The starting design is an antibody Fv set against a YruB-family glutaredoxin-like protein from Bacillota.

Target sequence: MENITVYTSTSCHYCHLLKDYLKEKNVAFDERNIDTDSDARAFLIKNRIMGVPAMYVGEQQIVGFDKEKIDEVLGL

Starting design: VH: EVQLQQSGAELVKPGASVKISCKASGYTLKVTIINWVKQSRGKSLEWIGYISDYDGYTNYNQRFKGKATLTVDKSSSTAYIQLNSLTSEDSAVYYCARDYGSSSDTMIYWGQGTSVTVSS VL: DIVMTQTTSSLSASLGDRVTISCRASQDILLGLNWYQQKPDGTVKLLLYYALISASGVPSRFSGSGSGTDYSLTISNLEPEDIATYYCQQSYGDSITFGGGTKLEIK

Predicted starting complex, target first:
Amino acid sequence: MENITVYTSTSCHYCHLLKDYLKEKNVAFDERNIDTDSDARAFLIKNRIMGVPAMYVGEQQIVGFDKEKIDEVLGL
Amino acid sequence: EVQLQQSGAELVKPGASVKISCKASGYTLKVTIINWVKQSRGKSLEWIGYISDYDGYTNYNQRFKGKATLTVDKSSSTAYIQLNSLTSEDSAVYYCARDYGSSSDTMIYWGQGTSVTVSS
Amino acid sequence: DIVMTQTTSSLSASLGDRVTISCRASQDILLGLNWYQQKPDGTVKLLLYYALISASGVPSRFSGSGSGTDYSLTISNLEPEDIATYYCQQSYGDSITFGGGTKLEIK
Repeated sequence: MENITVYTSTSCHYCHLLKDYLKEKNVAFDERNIDTDSDARAFLIKNRIMGVPAMYVGEQQIVGFDKEKIDEVLGL
Repeated sequence: EVQLQQSGAELVKPGASVKISCKASGYTLKVTIINWVKQSRGKSLEWIGYISDYDGYTNYNQRFKGKATLTVDKSSSTAYIQLNSLTSEDSAVYYCARDYGSSSDTMIYWGQGTSVTVSS
Repeated sequence: DIVMTQTTSSLSASLGDRVTISCRASQDILLGLNWYQQKPDGTVKLLLYYALISASGVPSRFSGSGSGTDYSLTISNLEPEDIATYYCQQSYGDSITFGGGTKLEIK
């Protein structure tokens, strides 16, 4: 399985939904919280990412809890 | 385009309750969070709370706990706010607002507002 | 709650002017700040998110700056449609809070 990185923030409910969904599906991921990780925050701003969660599966990007696209990209 | 259509203006007596609807159309995502915002005449925007249409999770501004109850009907793409025990301080315009499925705290689409007038 | 303060409640400017609207947070909000425009008819529109990034369709004359507790919205080359009240809103904390608003009038 490709490396999965999820950018989050502490108060983000969509981030909770995404993390719970990935855990339910037994999908491992690395979390980068923009409230504690200034490089992650700078990355989102530099790339004009509209918000969190932002999920990367290899080079593929999914912004928000877009369940349809997540299922498609992960083969679920 | 996502559009949020709110129910019409309400004129109510003190002590009554009112229920405002916010119907969404043009959805491209299945999961949304709907925020509610109050604006009294001549005052700022004041956040009431939000509700997730995915899991029913609510996050209330503590000042509105007991005053406001947020619900959602997924089948009709409609969110509701019920305001209880109305007083003149509850007279305001009430907005619903939502995002694109990211950043629950960023309100991209706004309803037209619903005026609530509590007359003595 | 994180208190958002806009010390200027109203300001007047001429067409073509540059104005700056300030917003201060009661704590560091790590660029977790949005700017909204509310037209006189009540219509509300997102202008900027993450303090610095323009929302889709927002004219380039709107720009944001700041960090930590101090943030600003700059409107260059004022146009008649810019008559509005401008609100900052923090998106960092568990509760959402708005500034008091700054009403912009064009004389």

Numbering is sequential along each chain. Binder residues are marked HC (heavy chain) or LC (light chain), and unmarked residues are the target's. CDR-H1 and CDR-H2 cover His13, Tyr14, Leu17 and Phe65. CDR-H3 forms backbone hydrogen bonds with Val52 and Phe65, while the LC meets Ile34, Asp35 and the stretch from Arg41 to Met50. All structures and effects described here come from computation, not experiment. Each mutant is built on the template, the best design so far.

LC Ile53, in CDR-L2, rests against Ile45 and Arg48. What does arginine do in its place?

The substitution is predicted to be deleterious. Arginine keeps both contacts and hydrogen-bonds to the Ile45 backbone, but its positive charge lies near Arg48, and repulsion probably outweighs the new bond.

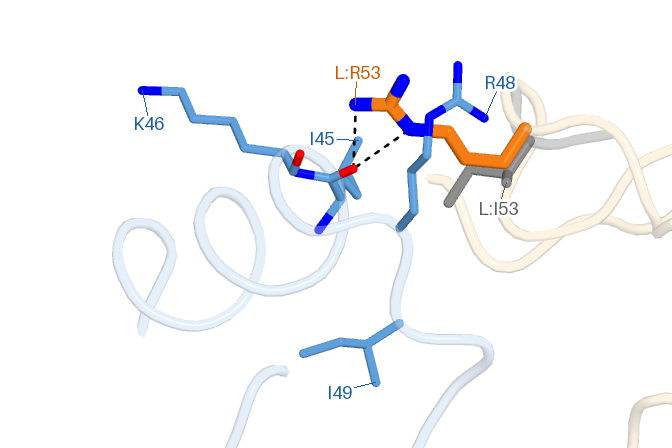
Arginine (orange) in place of LC Ile53 (gray), with target Ile45 and Arg48 (blue). Each close-up shows one of several predicted models, with close polar atoms joined by dashes; the text goes by what most predictions agree on, which may be fewer bonds.

What about valine in place of LC Ile53, facing the same pair?

This is predicted to be neutral, so the template stands. Valine still reaches Ile45 and Arg48, suggesting that isoleucine's extra carbon adds little.

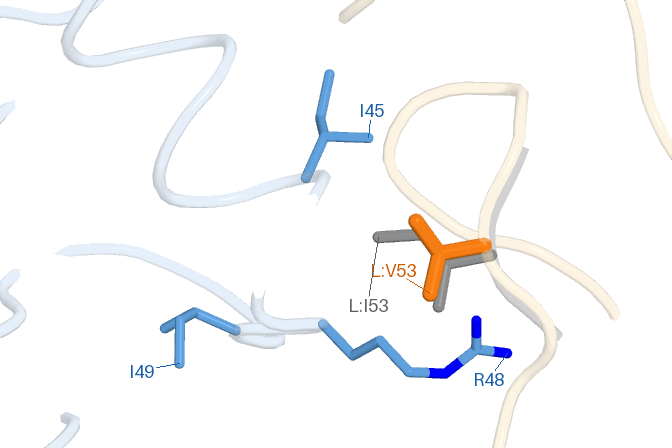
Valine in place of LC Ile53, with Ile45 and Arg48.

HC Tyr54, in CDR-H2, lies against Leu17 and Phe65. How does isoleucine fare in its place?

It is computed to be unfavorable. Isoleucine keeps Phe65 but loses Leu17, and HC Asp99 loses its hydrogen bond to Tyr14. Spanning this hydrophobic patch may take a broad ring.

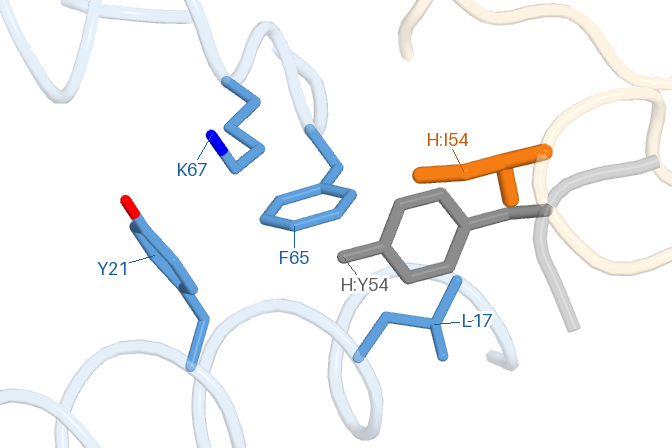
Isoleucine in place of HC Tyr54, with Leu17 and Phe65.

Neighboring HC Asp55 hydrogen-bonds to His13 and touches Leu17. What follows from tyrosine in its place?

The mutant is predicted to be strongly deleterious. Tyrosine touches Leu17 and bonds to Glu24, but the His13 bond disappears and HC Tyr54 leaves Leu17. A short carboxylate likely suits the histidine better than a bulky ring does.

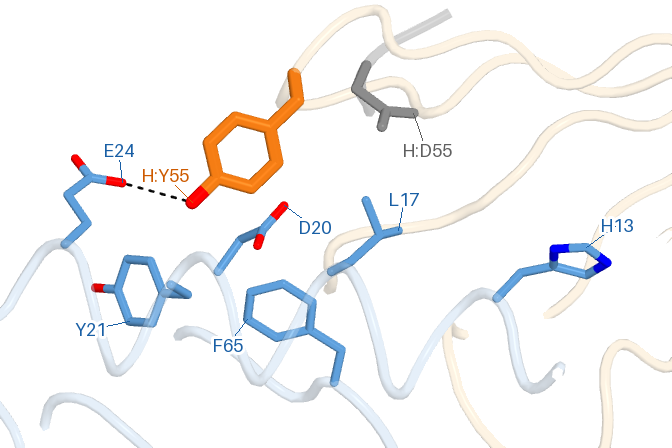
Tyrosine in place of HC Asp55, with His13, Leu17 and Glu24.

LC Leu52, in CDR-L2, only grazes Ile45. What happens with glycine in its place?

The predicted effect is neutral, and leucine stays. Glycine makes no lasting contact, but there was apparently little to lose.

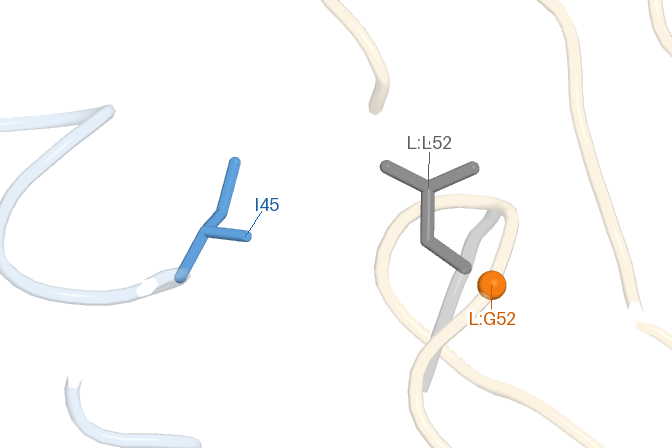
Glycine in place of LC Leu52, with Ile45.

HC Val31 contacts Tyr14 and Phe65, HC Tyr54 spans Leu17 and Phe65, HC Gly101 bonds to the Phe65 backbone, and LC Ser54 brushes Arg48. What if isoleucine, valine, glutamate and asparagine, respectively, take their places?

Together they are computed to be unfavorable. HC Ile31 and LC Asn54 lack steady contacts, HC Val54 keeps only Phe65, and HC Glu101 lacks the backbone bond. A looser fit around Phe65 is plausible, though no single substitution can be blamed.

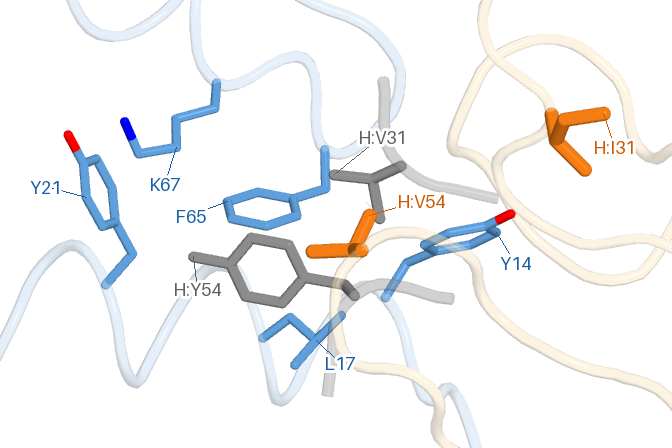
Valine in place of HC Tyr54 and isoleucine in place of HC Val31, with Tyr14, Leu17 and Phe65.

LC Gly32, in CDR-L1, has no stable contact with the target. What does arginine do in its place?

It is predicted to be beneficial, and this mutant becomes the template. Arginine lies against Ile34 and forms a salt bridge with Asp35, so its long stem and charged tip probably both help. Across the interface, Tyr14 trades hydrogen bonds with HC Ile33 and HC Asp99 for ones with HC Thr32 and HC Ser52.

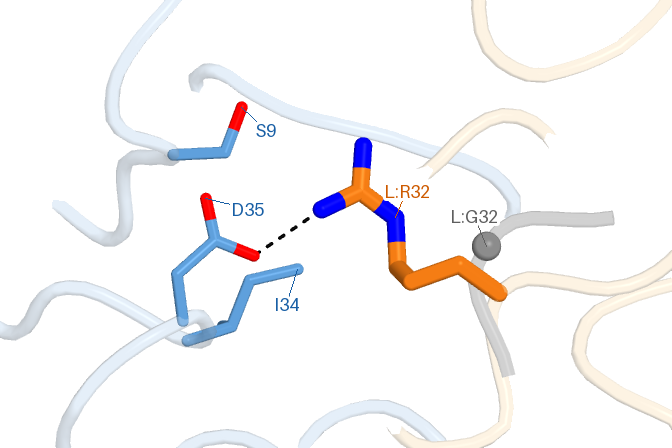
Arginine in place of LC Gly32, with Ile34 and Asp35.

HC Ser102, in CDR-H3, sits against Gly51. How does phenylalanine fare in its place?

The substitution is predicted to be neutral and is not kept. The ring meets Met50, Val63 and Gly64 instead, and the contacts do not explain why this brings no gain.

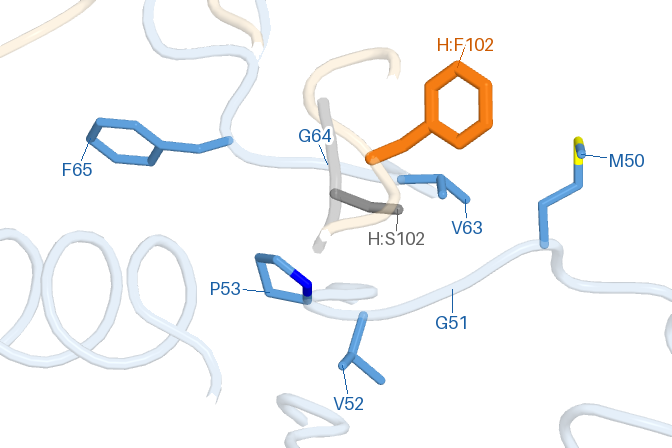
Phenylalanine in place of HC Ser102, with Met50, Gly51, Val63 and Gly64.

HC Thr32 and HC Ile33 engage Tyr14, HC Tyr100 has no steady partner, and LC Ile53 meets Ile45 and Arg48. What comes of valine in place of the first and phenylalanine in place of the other three?

The combination is computed to be strongly unfavorable. HC Val32 and LC Phe53 preserve the old contacts, HC Phe33 adds His13, and HC Phe100 skims Met50. However, HC Ser52 and HC Tyr54 lose Tyr14, and LC Arg32 loses Ile34, perhaps because added bulk shifts the fit.

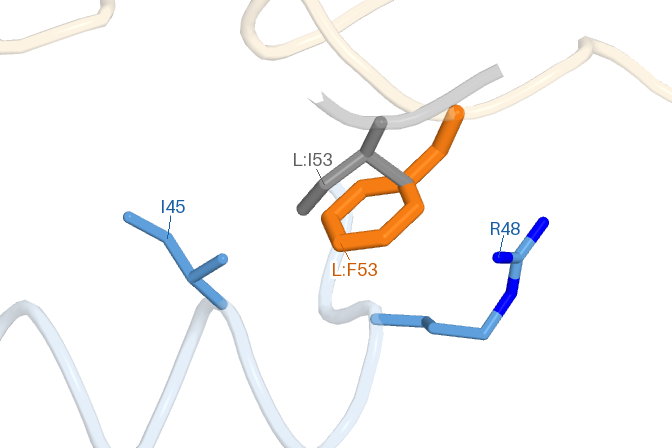
Phenylalanine in place of LC Ile53, with Ile45 and Arg48.

In this template, HC Tyr50 grazes His13 and HC Gly101 skims Tyr14, Gly64 and Phe65. LC Leu30 contacts Asp35 and Arg41, while framework LC Tyr49 touches Met50 and bonds to the Arg48 backbone. What if threonine, isoleucine, tryptophan and glutamine, respectively, replace them?

The mutant is predicted to be deleterious. HC Thr50 makes no lasting contact, HC Ile101 reaches Met50 and Val63, LC Trp30 adds Thr36 and Ser38, and LC Gln49 bonds to the Met50 backbone instead. HC Ile108 loses Met50, so rearrangement there may be costly.

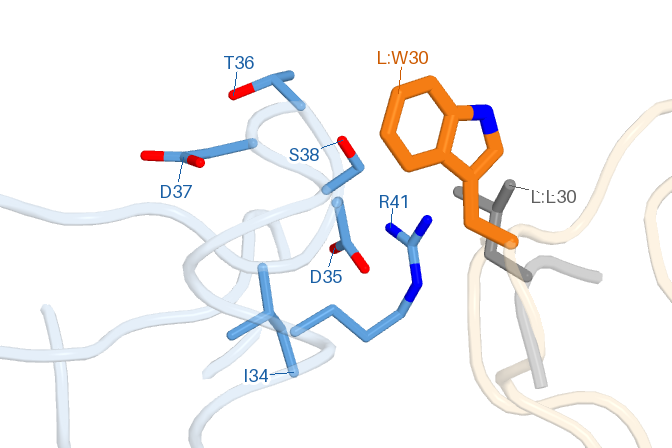
Tryptophan in place of LC Leu30, with Asp35, Thr36, Ser38 and Arg41.

HC Ile33, in CDR-H1, leans on Tyr14. What happens with alanine in its place?

The prediction is neutral, leaving the template unchanged. A backbone hydrogen bond to Tyr14 replaces the packing and may compensate for it.

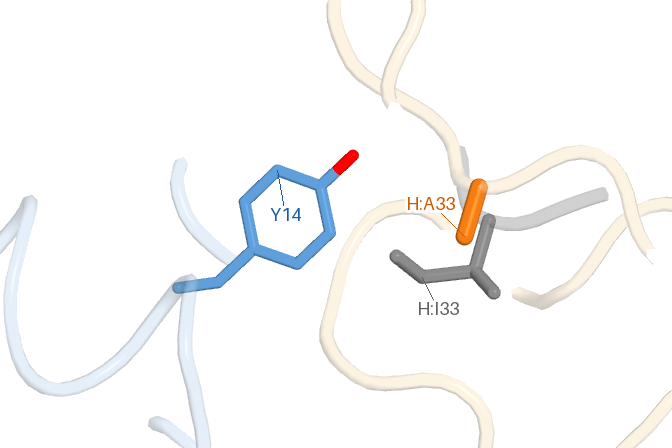
Alanine in place of HC Ile33, with Tyr14.

HC Asp55 bonds to His13, HC Ser102 touches Gly51, LC Leu30 meets Asp35 and Arg41, and LC Tyr50 covers Ile34 and Ile45. How do tyrosine, valine, phenylalanine and methionine fare in their respective places?

They are computed to be strongly unfavorable together. HC Val102 and LC Met50 broaden their contacts, LC Phe30 trades packing for a backbone bond to Arg41, and HC Tyr55 exchanges His13 for Leu17. The tyrosine is the likeliest cause, given its earlier effect alone.

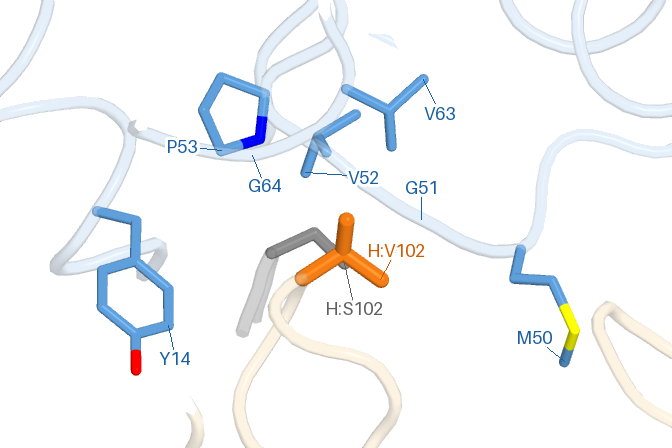
Valine in place of HC Ser102, with Met50, Gly51 and Val63.

The HC Thr32 backbone bonds to Tyr14, HC Ser104 now lacks a steady partner, HC Thr106 brushes Met50, and LC Ile53 meets Ile45 and Arg48. What if serine, aspartate, isoleucine and valine, respectively, take their places?

The set is predicted to be beneficial, and all four enter the template. HC Ile106 settles against Met50, while contacts at the other three positions are unchanged. HC Gly101 regains its Phe65 bond, and the LC Leu30 backbone bonds to Arg41. Better hydrophobic cover of Met50 may contribute, though no mutant isolates it.

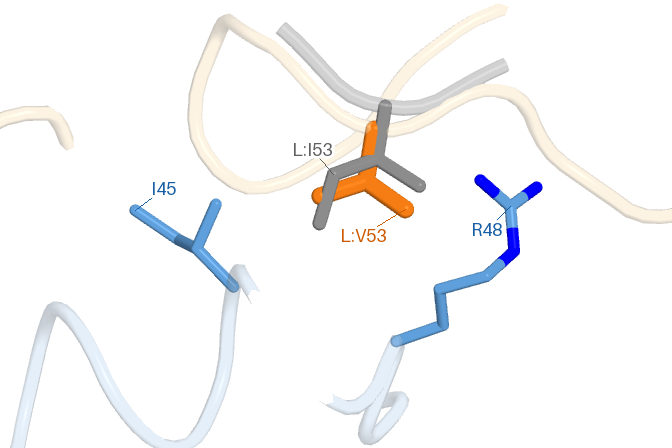
Valine in place of LC Ile53, with Ile45 and Arg48.

HC Ser32 bonds to Tyr14, HC Tyr54 spans Tyr14, Leu17 and Phe65, HC Asp104 has no stable contact, and LC Ala55 grazes Met50. What comes of phenylalanine, serine, histidine and phenylalanine in their respective places?

The result is computed to be unfavorable. LC Phe55 rests on Met50, but the three new HC residues make only glancing contacts. Losing the HC Tyr54 ring is a plausible cause, consistent with earlier replacements there.

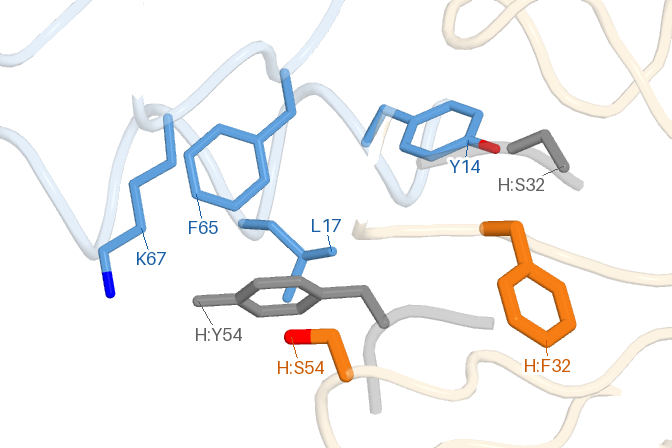
Serine in place of HC Tyr54 and phenylalanine in place of HC Ser32, with Tyr14, Leu17 and Phe65.

HC Ile108, in CDR-H3, lies against Met50. What does arginine do in its place?

It is predicted to be neutral and is not carried forward. Arginine keeps the packing and bonds to the Met50 backbone, a gain perhaps offset by losses elsewhere, including a bond between HC Asp53 and Tyr14.

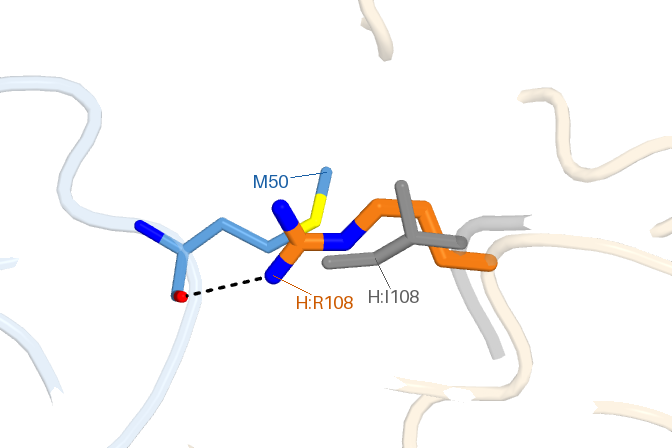
Arginine in place of HC Ile108, with Met50.

HC Ile106 also contacts Met50. What about phenylalanine in its place?

The predicted effect is neutral, so isoleucine stays. The ring covers Met50 and Gly51, and HC Asp104 bonds to the His13 backbone. CDR-H3 loses its backbone bonds to Val52 and Phe65, however, which may cancel those gains.

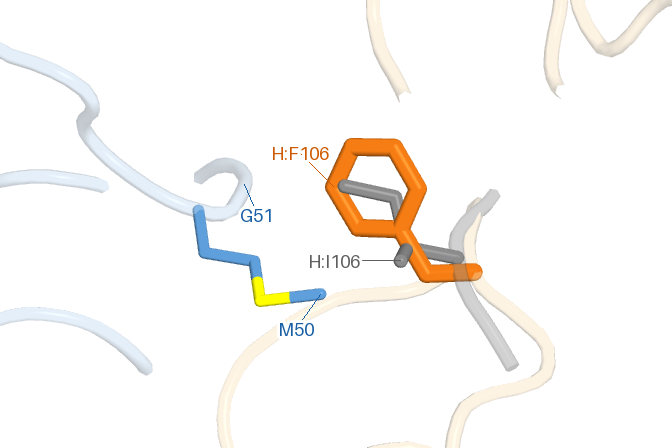
Phenylalanine in place of HC Ile106, with Met50 and Gly51.

The best design carries HC Ser32, HC Asp104, HC Ile106, LC Arg32 and LC Val53. It is computed to be far more favorable than the start, with a confidently predicted interface.

Final design: VH: EVQLQQSGAELVKPGASVKISCKASGYTLKVSIINWVKQSRGKSLEWIGYISDYDGYTNYNQRFKGKATLTVDKSSSTAYIQLNSLTSEDSAVYYCARDYGSSDDIMIYWGQGTSVTVSS VL: DIVMTQTTSSLSASLGDRVTISCRASQDILLRLNWYQQKPDGTVKLLLYYALVSASGVPSRFSGSGSGTDYSLTISNLEPEDIATYYCQQSYGDSITFGGGTKLEIK

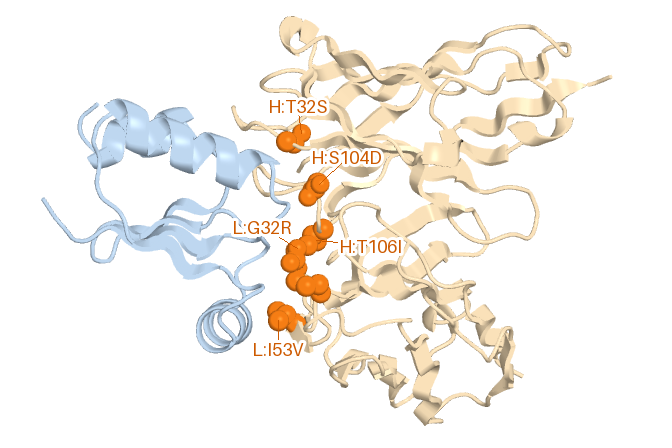
The final complex, with the target pale blue, the binder pale orange and substituted side chains as orange spheres.

Against this target, the predictions favor an aromatic ring at HC 54 across Tyr14, Leu17 and Phe65, a short hydrogen-bonding carboxylate at HC 55 for His13, and a long positive side chain at LC 32 for Ile34 and Asp35. These have the clearest support from single substitutions. The favored design also covers Met50 with HC Ile106, HC Ile108 and LC Tyr49, keeps small residues at HC 101 and HC 103 where the backbones pair, and offers Ile45 a compact aliphatic residue at LC 53.

The predictions argue against tyrosine at HC 55, smaller nonaromatic residues at HC 54, and positive charge at LC 53 beside Arg48. They also give little reason to add bulk when its new contacts come at the expense of existing hydrogen bonds.